# Fitting a nanobody to the helices of FliT

How can a binder cover greasy side chains while satisfying the charged and polar groups between them? That is the problem at this largely helical site on the Pseudomonas flagellar protein FliT, where leucine, methionine and tryptophan lie among acids, bases and amides. All structures and binding effects here are predictions, not measurements, and may be mistaken.

The target sequence: MTPADDLQRLLDLRVRFEQVLHREAWDDLKAVDSALRELLIDLRRHQPLSKEVLDACRDVQQIHGLALQRCQDECQRLRILMNHSEQPADGPSAYAWVESLR

The starting nanobody: QVQLQESGGGSVQAGGSLRLSCVASGSTSSINVIDWYRQAPGKQRELVAGIFRYGGTDYGDFVKGRFTISRDNAKNTVYLQMDSLKPEDTAVYYCAALDLRNPDNPRRYWGHGTQVTVSS

Predicted structure:
């Protein structure tokens, strides 16, 4: 990819992170994160970067951090909910007894 | 589907250390957190530690700095280093993985557990 594409790629990534946040599409977050890493490698090769590209990097970095935090928060929330619903009389207790025989 | 296999359990004297391993296999690309839980006989299962895909960790209050969770992504393995073990840490320790591929129907997968016994 050439330096001429850098700004548009950053703007497209910003939109993709916004969509992950809006739709809670956490499985897509891996692909968007990989695309950002590839772009950062290219940006290192394209230095010095224009002010516009640097400003877009800052914006993408901020939304990237927000997306990661929101994914973590959702995992924490779901643990609480699933722990409440998954307290079975038979599950882990049965496995615990079997493991104790080893 | 995701399979989890714990290892590293055993017997140790109070004050000793153990390192548990949880190896994940199968469709692991959608796993966003891997946790360790423990359950002693007659007690409720409780969170010991968790490690999130993007770096965060958290610990149950009883850990008080004695345990450390870590990850080796190349091996799809999560570790629990347990130091300064006490008899009350005796329990079966379970690995669990949370899959968020479908946000309307999140799935959690469990390992079979590994026994940790701490003698006074």
């Amino acid at each position: 990819m050439t330096p001429a594409d850098d700004l548009q790629r950053l703007l497209d990534l910003r939109v993709r992170f916004e969509q992950v946040l809006h739709r809670e599409a956490w499985d897509d977050l891996k692909a968007v994160d990989s695309a950002l890493r590839e772009l950062l490698i290219d940006l290192r090769r394209h230095q010095p970067l224009s002010k516009e590209v640097l400003d877009a990097c800052r914006d993408v970095q901020q939304i990237h951090g927000l997306a990661l935090q929101r994914c973590q928060d959702e995992c924490q929330r779901l643990r609480i909910l699933m722990n409440h619903s998954e307290q079975p009389a038979d599950g882990p207790s049965a496995y615990a007894w079997v493991e104790s025989l080893r | 589907q995701v399979q989890l296999q714990e290892s590293g359990g055993g017997s140790v004297q109070a004050g000793g250390s153990l390192r548990l391993s949880c190896v994940a296999s199968g469709s692991t690309s959608s796993i966003n957190v891997i946790d360790w839980y423990r359950q002693a006989p007659g007690k409720q299962r409780e969170l010991v530690a968790g490690i999130f895909r993007y770096g965060g960790t958290d610990y149950g209050d009883f850990v008080k700095g004695r345990f450390t969770i870590s990850r080796d992504n190349a091996k799809n393995t999560v570790y629990l280093q347990m130091d300064s073990l006490k008899p009350e840490d005796t329990a079966v320790y379970y690995c669990a993985a949370l899959d968020l591929r479908n946000p309307d129907n999140p799935r959690r997968y469990w390992g079979h557990g590994t026994q940790v016994t701490v003698s006074s």

Residues are numbered sequentially along each chain, not by an antibody scheme. Every edit is to the binder, and each mutant is built on and compared with the running best, initially the starting nanobody.

## CDR1 and CDR2 along the helices

The first mutant has leucine in place of Asp35, isoleucine in place of Tyr54 and tyrosine in place of Gly56. When it is modeled, the complex is greatly destabilized, with no reliable pose. Asp35 forms a salt bridge with the target's Arg79, which leucine cannot do, and Tyr54 lies against the target's Leu29 and Leu68. Either loss could matter.

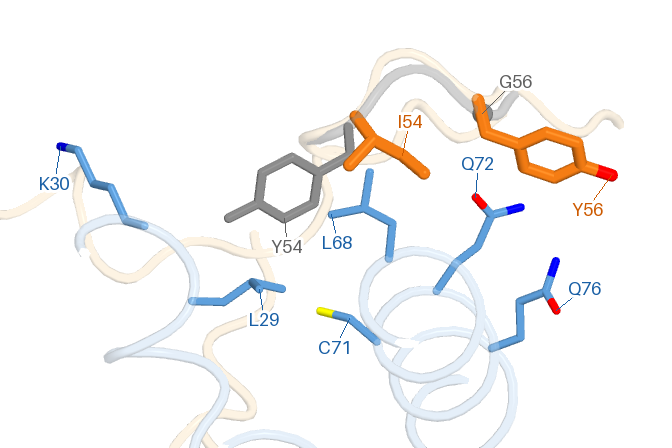
Isoleucine 54 and tyrosine 56, overlaid on the earlier pose near the target's Leu29, Leu68 and Gln72, with old side chains gray, new ones orange and target residues blue. Dashes in these pictures mark polar contacts in a single prediction; the text counts only contacts that most of the models share.

Next come isoleucine in place of Ser29, alanine in place of Val33, phenylalanine in place of Tyr54 and glutamate in place of Asp58. Of the two designs, the better predicted binder is by far the running best; the mutant's placement is uncertain. Asp58 hydrogen-bonds to the target's Gln76 and pairs with its Arg79. Glutamate keeps the charge, but its extra length may spoil that geometry.

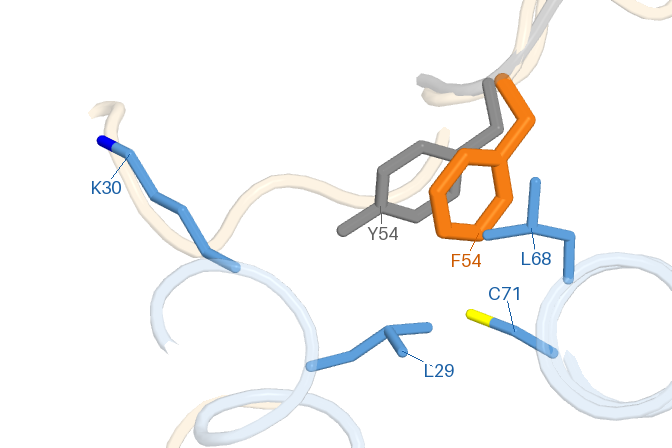
Phenylalanine 54, overlaid on the earlier pose near the target's Leu29, Lys30 and Leu68.

## CDR3 and the hydrophobic strip

With alanine in place of Val33, serine in place of Gly50, isoleucine in place of Leu100 and tyrosine in place of Arg108, the target is predicted to be engaged far worse, in no dependable orientation. Arg108 rests against the target's Met82 and hydrogen-bonds to its Asn83. A rigid ring may struggle to do both jobs.

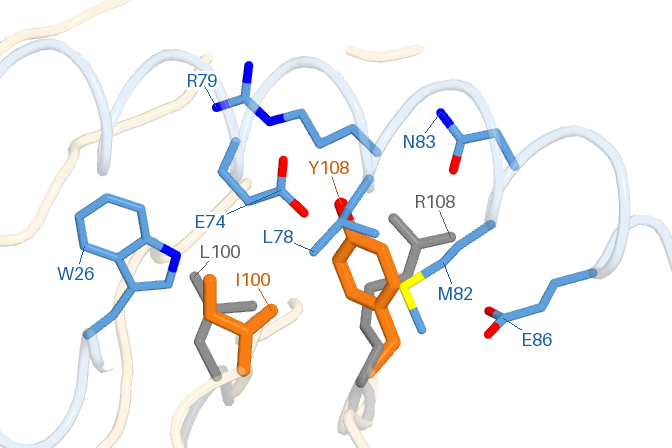
Isoleucine 100 and tyrosine 108, overlaid on the earlier pose near the target's Trp26, Met82 and Asn83.

Applied together, lysine in place of Leu98 and tyrosine in place of Leu100 are predicted to be highly detrimental, leaving the pose unresolved. Leu98 sits among the target's Cys75, Leu78 and Met82, and Leu100 meets its Trp26 and Cys75. Burying a charge in such nonpolar surroundings is usually costly, and tyrosine may be too bulky.

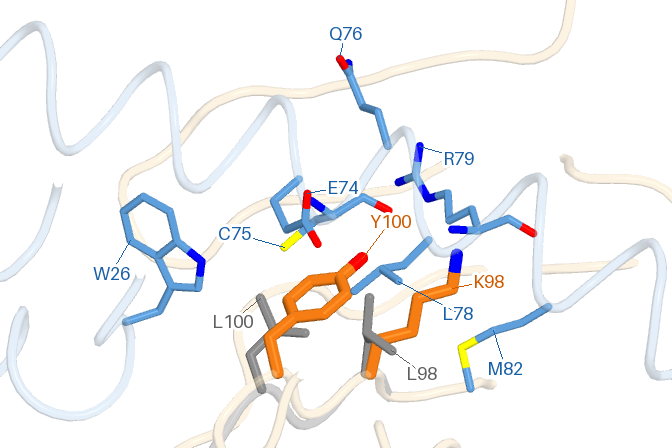
Lysine 98 and tyrosine 100, overlaid on the earlier pose near the target's Trp26, Cys75, Leu78 and Met82.

When proline in place of Gly56, glutamate in place of Asp58, isoleucine in place of Leu100 and threonine in place of Arg108 are modeled, the complex is severely destabilized and its geometry unclear. Threonine probably falls short of the target's Met82 and Asn83, while proline restricts a CDR2 backbone that only grazes the target's Gln72.

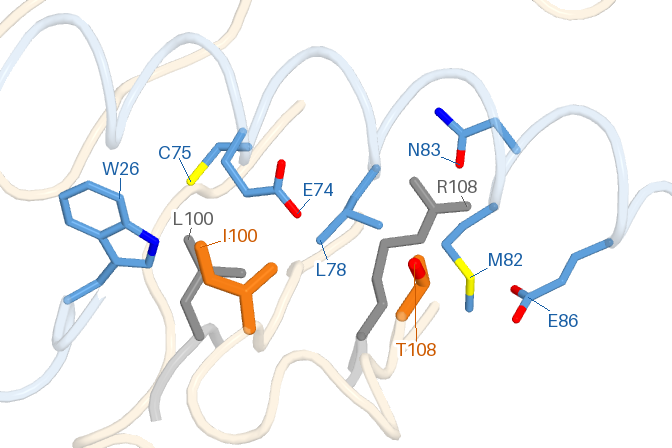
Isoleucine 100 and threonine 108 near the target's Trp26, Cys75, Met82 and Asn83.

Another mutant carries tryptophan in place of Phe52 and isoleucine in place of Arg108. The running best is much the stronger predicted binder, and the mutant finds no convincing pose. Phe52 spans the target's Gln72, Cys75, Gln76 and Arg79, where a larger ring may not fit. Isoleucine also lacks arginine's hydrogen-bonding tip.

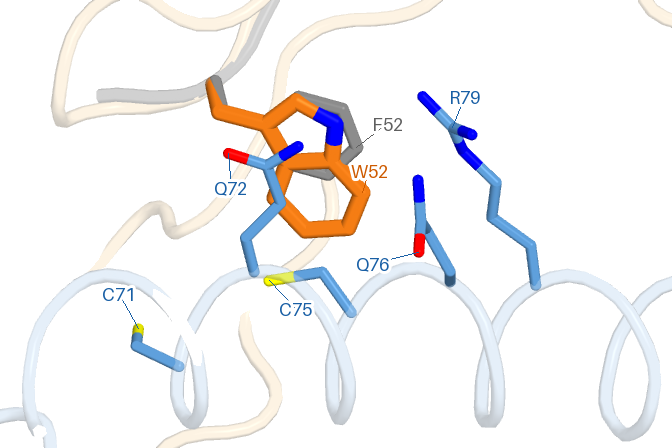
Tryptophan 52, overlaid on the earlier pose near the target's Gln72, Cys75, Gln76 and Arg79.

## The tip of CDR3

With alanine in place of Val33, isoleucine in place of Leu100, aspartate in place of Asn102 and arginine in place of Pro103, the target is predicted to be engaged better, and this mutant becomes the running best. Pro103 only brushes the target's Glu24, whereas arginine lies against it and hydrogen-bonds to the backbone of the target's Arg23. Ile100 keeps the contacts with the target's Trp26 and Cys75 and adds Glu74 and Leu78. Ala33 still touches that cysteine, and Asp102 has no steady partner.

Elsewhere, the binder's Arg45 gains a salt bridge with the target's Glu86, while the binder's Ser30 loses its hydrogen bond to the target's Asp27. Arg103 is a plausible contributor, but no edit is tested alone. Ala33 and Ile100 also appear in earlier losing mutants, a reminder that a group's result says little about each member.

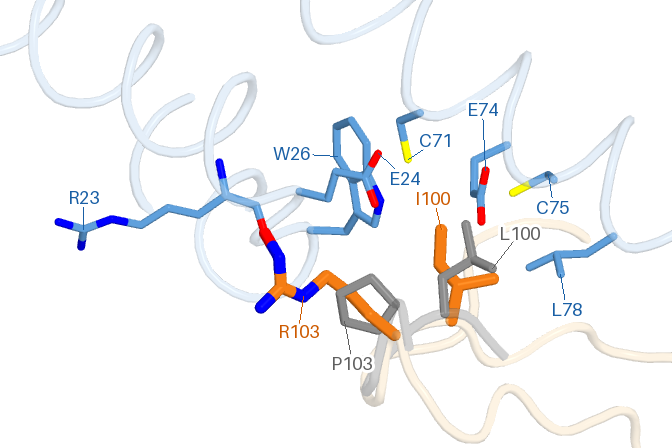
Isoleucine 100 and arginine 103 near the target's Arg23, Glu24, Trp26 and Leu78.

Applied to this binder, isoleucine in place of Thr28, leucine in place of Ile100, proline in place of Arg103 and arginine in place of Asp104 are predicted to be very harmful, and no clear pose emerges. Positions 28 and 104 have no steady contacts to lose. Proline, however, cannot donate a hydrogen bond to the target's Arg23, which may be part of the cost.

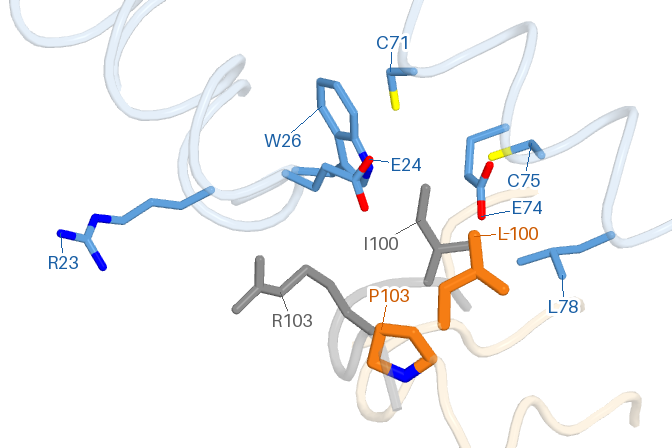
Leucine 100 and proline 103 near the target's Arg23, Glu24 and Trp26.

## CDR2 and the flanks of CDR3

When leucine in place of Gly50, leucine in place of Phe52, glycine in place of Arg107 and lysine in place of Arg108 are modeled, the complex is sharply destabilized and cannot be placed reliably. In the running best, Arg108 also pairs with the target's Glu86. Lysine keeps the charge but has fewer hydrogen-bond donors, and leucine at 50 may crowd the target's Arg79.

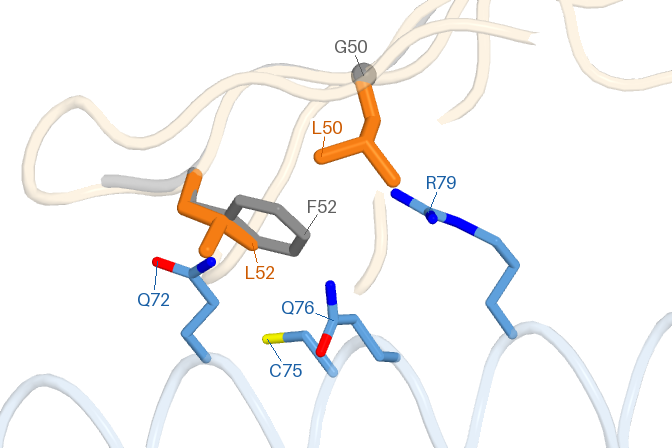
Leucines 50 and 52, overlaid on the earlier pose near the target's Gln72, Cys75, Gln76 and Arg79.

A smaller set pairs leucine in place of Phe52 with glutamine in place of Arg103. Prediction heavily favors the running best and leaves the mutant's pose in doubt. Leucine lacks the flat face that Phe52 presents to the target's Gln72, Cys75 and Gln76, and glutamine removes a positive charge beside the target's Glu24. Either could be responsible.

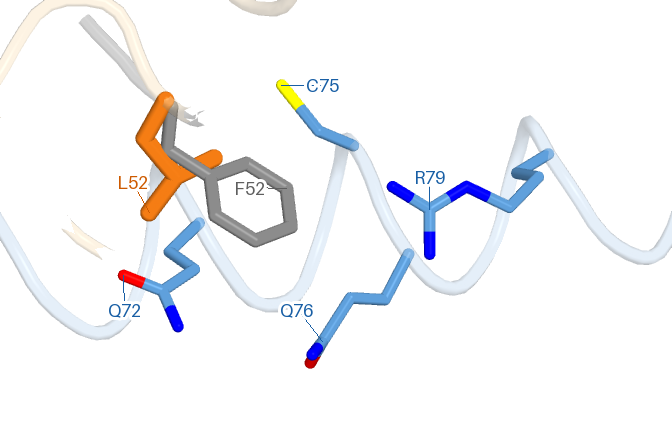
Leucine 52, overlaid on the earlier pose near the target's Gln72, Cys75 and Gln76.

With glutamine in place of Phe52, glutamate in place of Tyr54 and tyrosine in place of Ile100, predicted engagement is far poorer, with no settled pose. Tyr54 covers the target's Leu29, Leu68 and Cys71, an unpromising place for a carboxylate. Both CDR2 rings give way to polar groups, which probably sacrifices nonpolar burial.

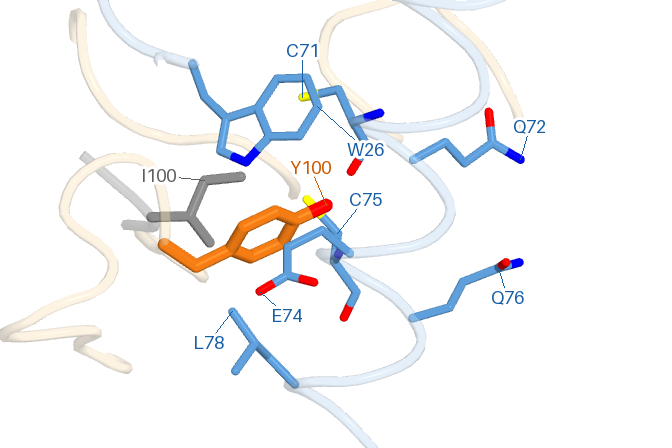
Tyrosine 100, overlaid on the earlier pose near the target's Trp26, Glu74, Cys75 and Leu78.

Isoleucine in place of Tyr54, tyrosine in place of Gly56 and phenylalanine in place of Arg108 are together predicted to be strongly detrimental, again without a trustworthy pose. Isoleucine is hydrophobic but may cover the target's leucines less well than a ring. Phenylalanine could lie on the target's Met82, yet cannot replace arginine's bonds to its Asn83 and Glu86.

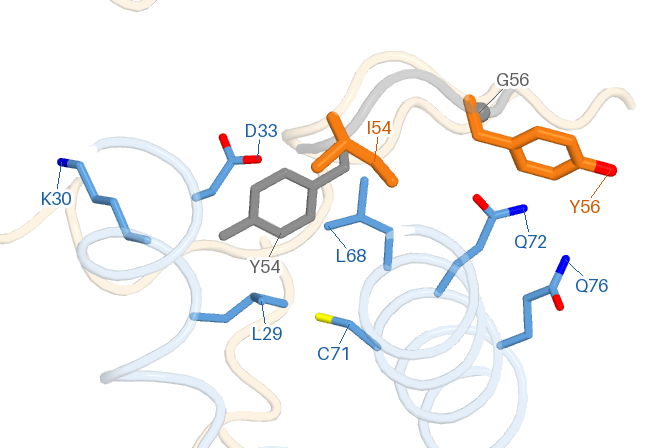
Isoleucine 54 and tyrosine 56, overlaid on the earlier pose near the target's Leu29, Leu68, Cys71 and Gln72.

## Around the target's Cys75 and Leu78

When proline in place of Asn32, glycine in place of Asp58, asparagine in place of Arg103 and leucine in place of Pro106 are modeled, the complex is greatly destabilized and its arrangement uncertain. All four original residues touch the target, at Cys71, Arg79, Arg23 and Glu24, and Leu78 and Met82 respectively. Glycine cannot keep the salt bridge to Arg79, one of several possible causes.

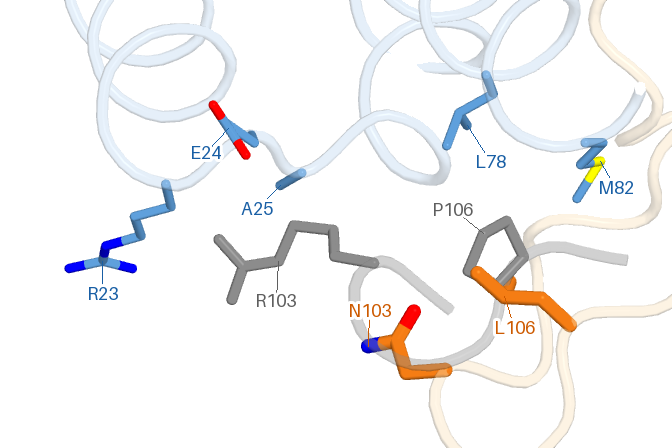
Asparagine 103 and leucine 106, overlaid on the earlier pose near the target's Arg23, Glu24, Leu78 and Met82.

Now take leucine in place of Ala33 and lysine in place of Arg101. Of the two designs, the better predicted binder is the mutant, which becomes the running best. Leu33 keeps alanine's contact with the target's Cys75 and also reaches its Arg79, perhaps filling spare room. Lys101 lies against the target's Asp27 as arginine does, while the binder's Ile100 loses touch with the target's Leu78. The two edits' shares cannot be separated.

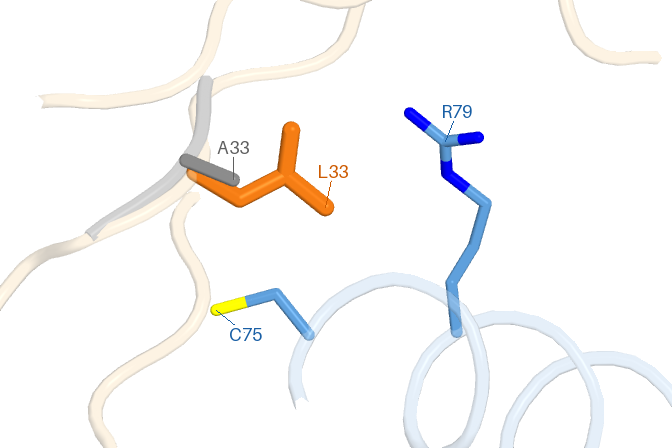
Leucine 33 near the target's Cys75 and Arg79.

With glutamine in place of Asn32, leucine in place of Phe52, methionine in place of Tyr54 and glutamate in place of Pro106, the target is predicted to be engaged much less well, and no credible pose results. Tyr54 now hydrogen-bonds to the backbone of the target's Lys30, and methionine has no hydroxyl to offer. Glutamate would put a charge beside the target's nonpolar Leu78 and Met82.

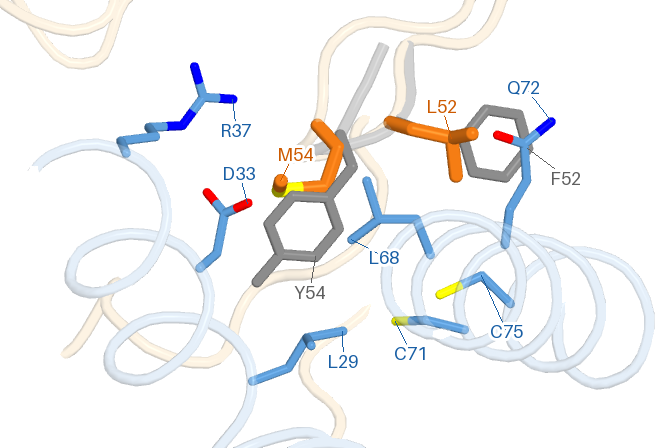
Leucine 52 and methionine 54, overlaid on the earlier pose near the target's Leu29, Leu68, Gln72 and Cys75.

Applied to this binder, leucine in place of Ile100, asparagine in place of Asp102 and alanine in place of Pro106 are predicted to be beneficial, and all are kept. Leu100 still meets the target's Trp26 but trades Cys75 for Glu74. Asn102 grazes the target's Glu24, Ala25 and Trp26, and Ala106 touches its Leu78 and Met82 more lightly than proline does.

These side-chain contacts hardly explain the gain. However, the binder's Lys101 now forms backbone-to-backbone hydrogen bonds with the target's Trp26 and Asp27, and the binder's Ser30 settles against Asp27. Removing a proline and a negative charge may let CDR3 reseat itself.

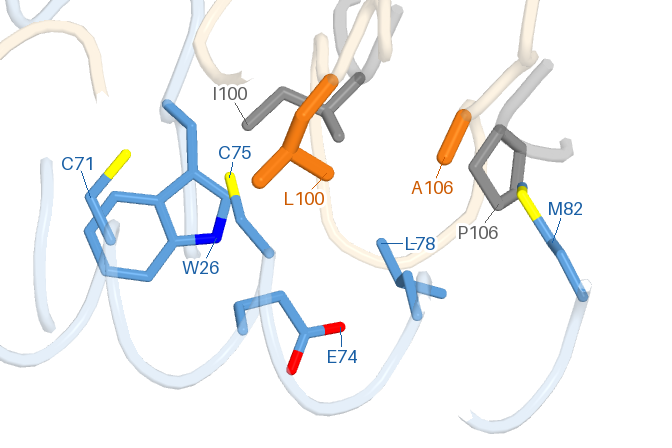
Leucine 100 and alanine 106 near the target's Trp26, Glu74, Leu78 and Met82.

## The interface as a whole

That mutant is the best design overall, predicted to bind far better than the start and with a confidently modeled interface. Positions 100 and 102 have reverted, leaving Leu33, Lys101, Arg103 and Ala106 as the net changes.

Its sequence: QVQLQESGGGSVQAGGSLRLSCVASGSTSSINLIDWYRQAPGKQRELVAGIFRYGGTDYGDFVKGRFTISRDNAKNTVYLQMDSLKPEDTAVYYCAALDLKNRDNARRYWGHGTQVTVSS

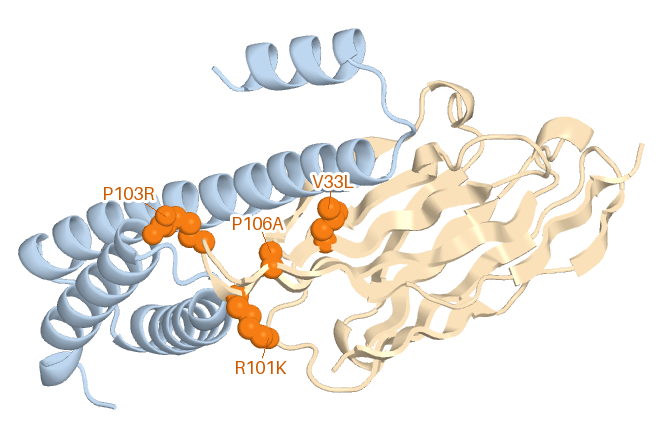
The final complex, with the target pale blue, the binder pale orange and side chains that differ from the start as orange spheres.

Since edits always come in groups, the position-by-position advice is inferred. The predictions favor a hydrophobic center on the binder: leucine at 33 against the target's Cys75 and Arg79, leucine at 98 against its Cys75, Leu78 and Met82, and leucine or isoleucine at 100 against its Trp26. They also favor keeping Phe52 over the target's Gln72, Cys75 and Gln76, and Tyr54 over its Leu29 and Leu68.

Around that center, they favor matched polar groups. The binder's Asp35 and Asp58 pair with the target's Arg79, its Tyr37 and Arg108 bond to the target's Asn83, and its Arg45 and Arg108 pair with the target's Glu86. In CDR3, Lys101 and Arg103 lie beside the target's Asp27 and Glu24 and bond backbone to backbone with that stretch, while position 106 accepts a small alanine.

The predictions argue against replacing Phe52, Tyr54, Asp58, Arg103 or Arg108, even with similar residues. Enlarging Gly50 or Gly56, putting tyrosine at 100, and placing a charge at 98 or 106 likewise appear only in mutants predicted to bind far worse.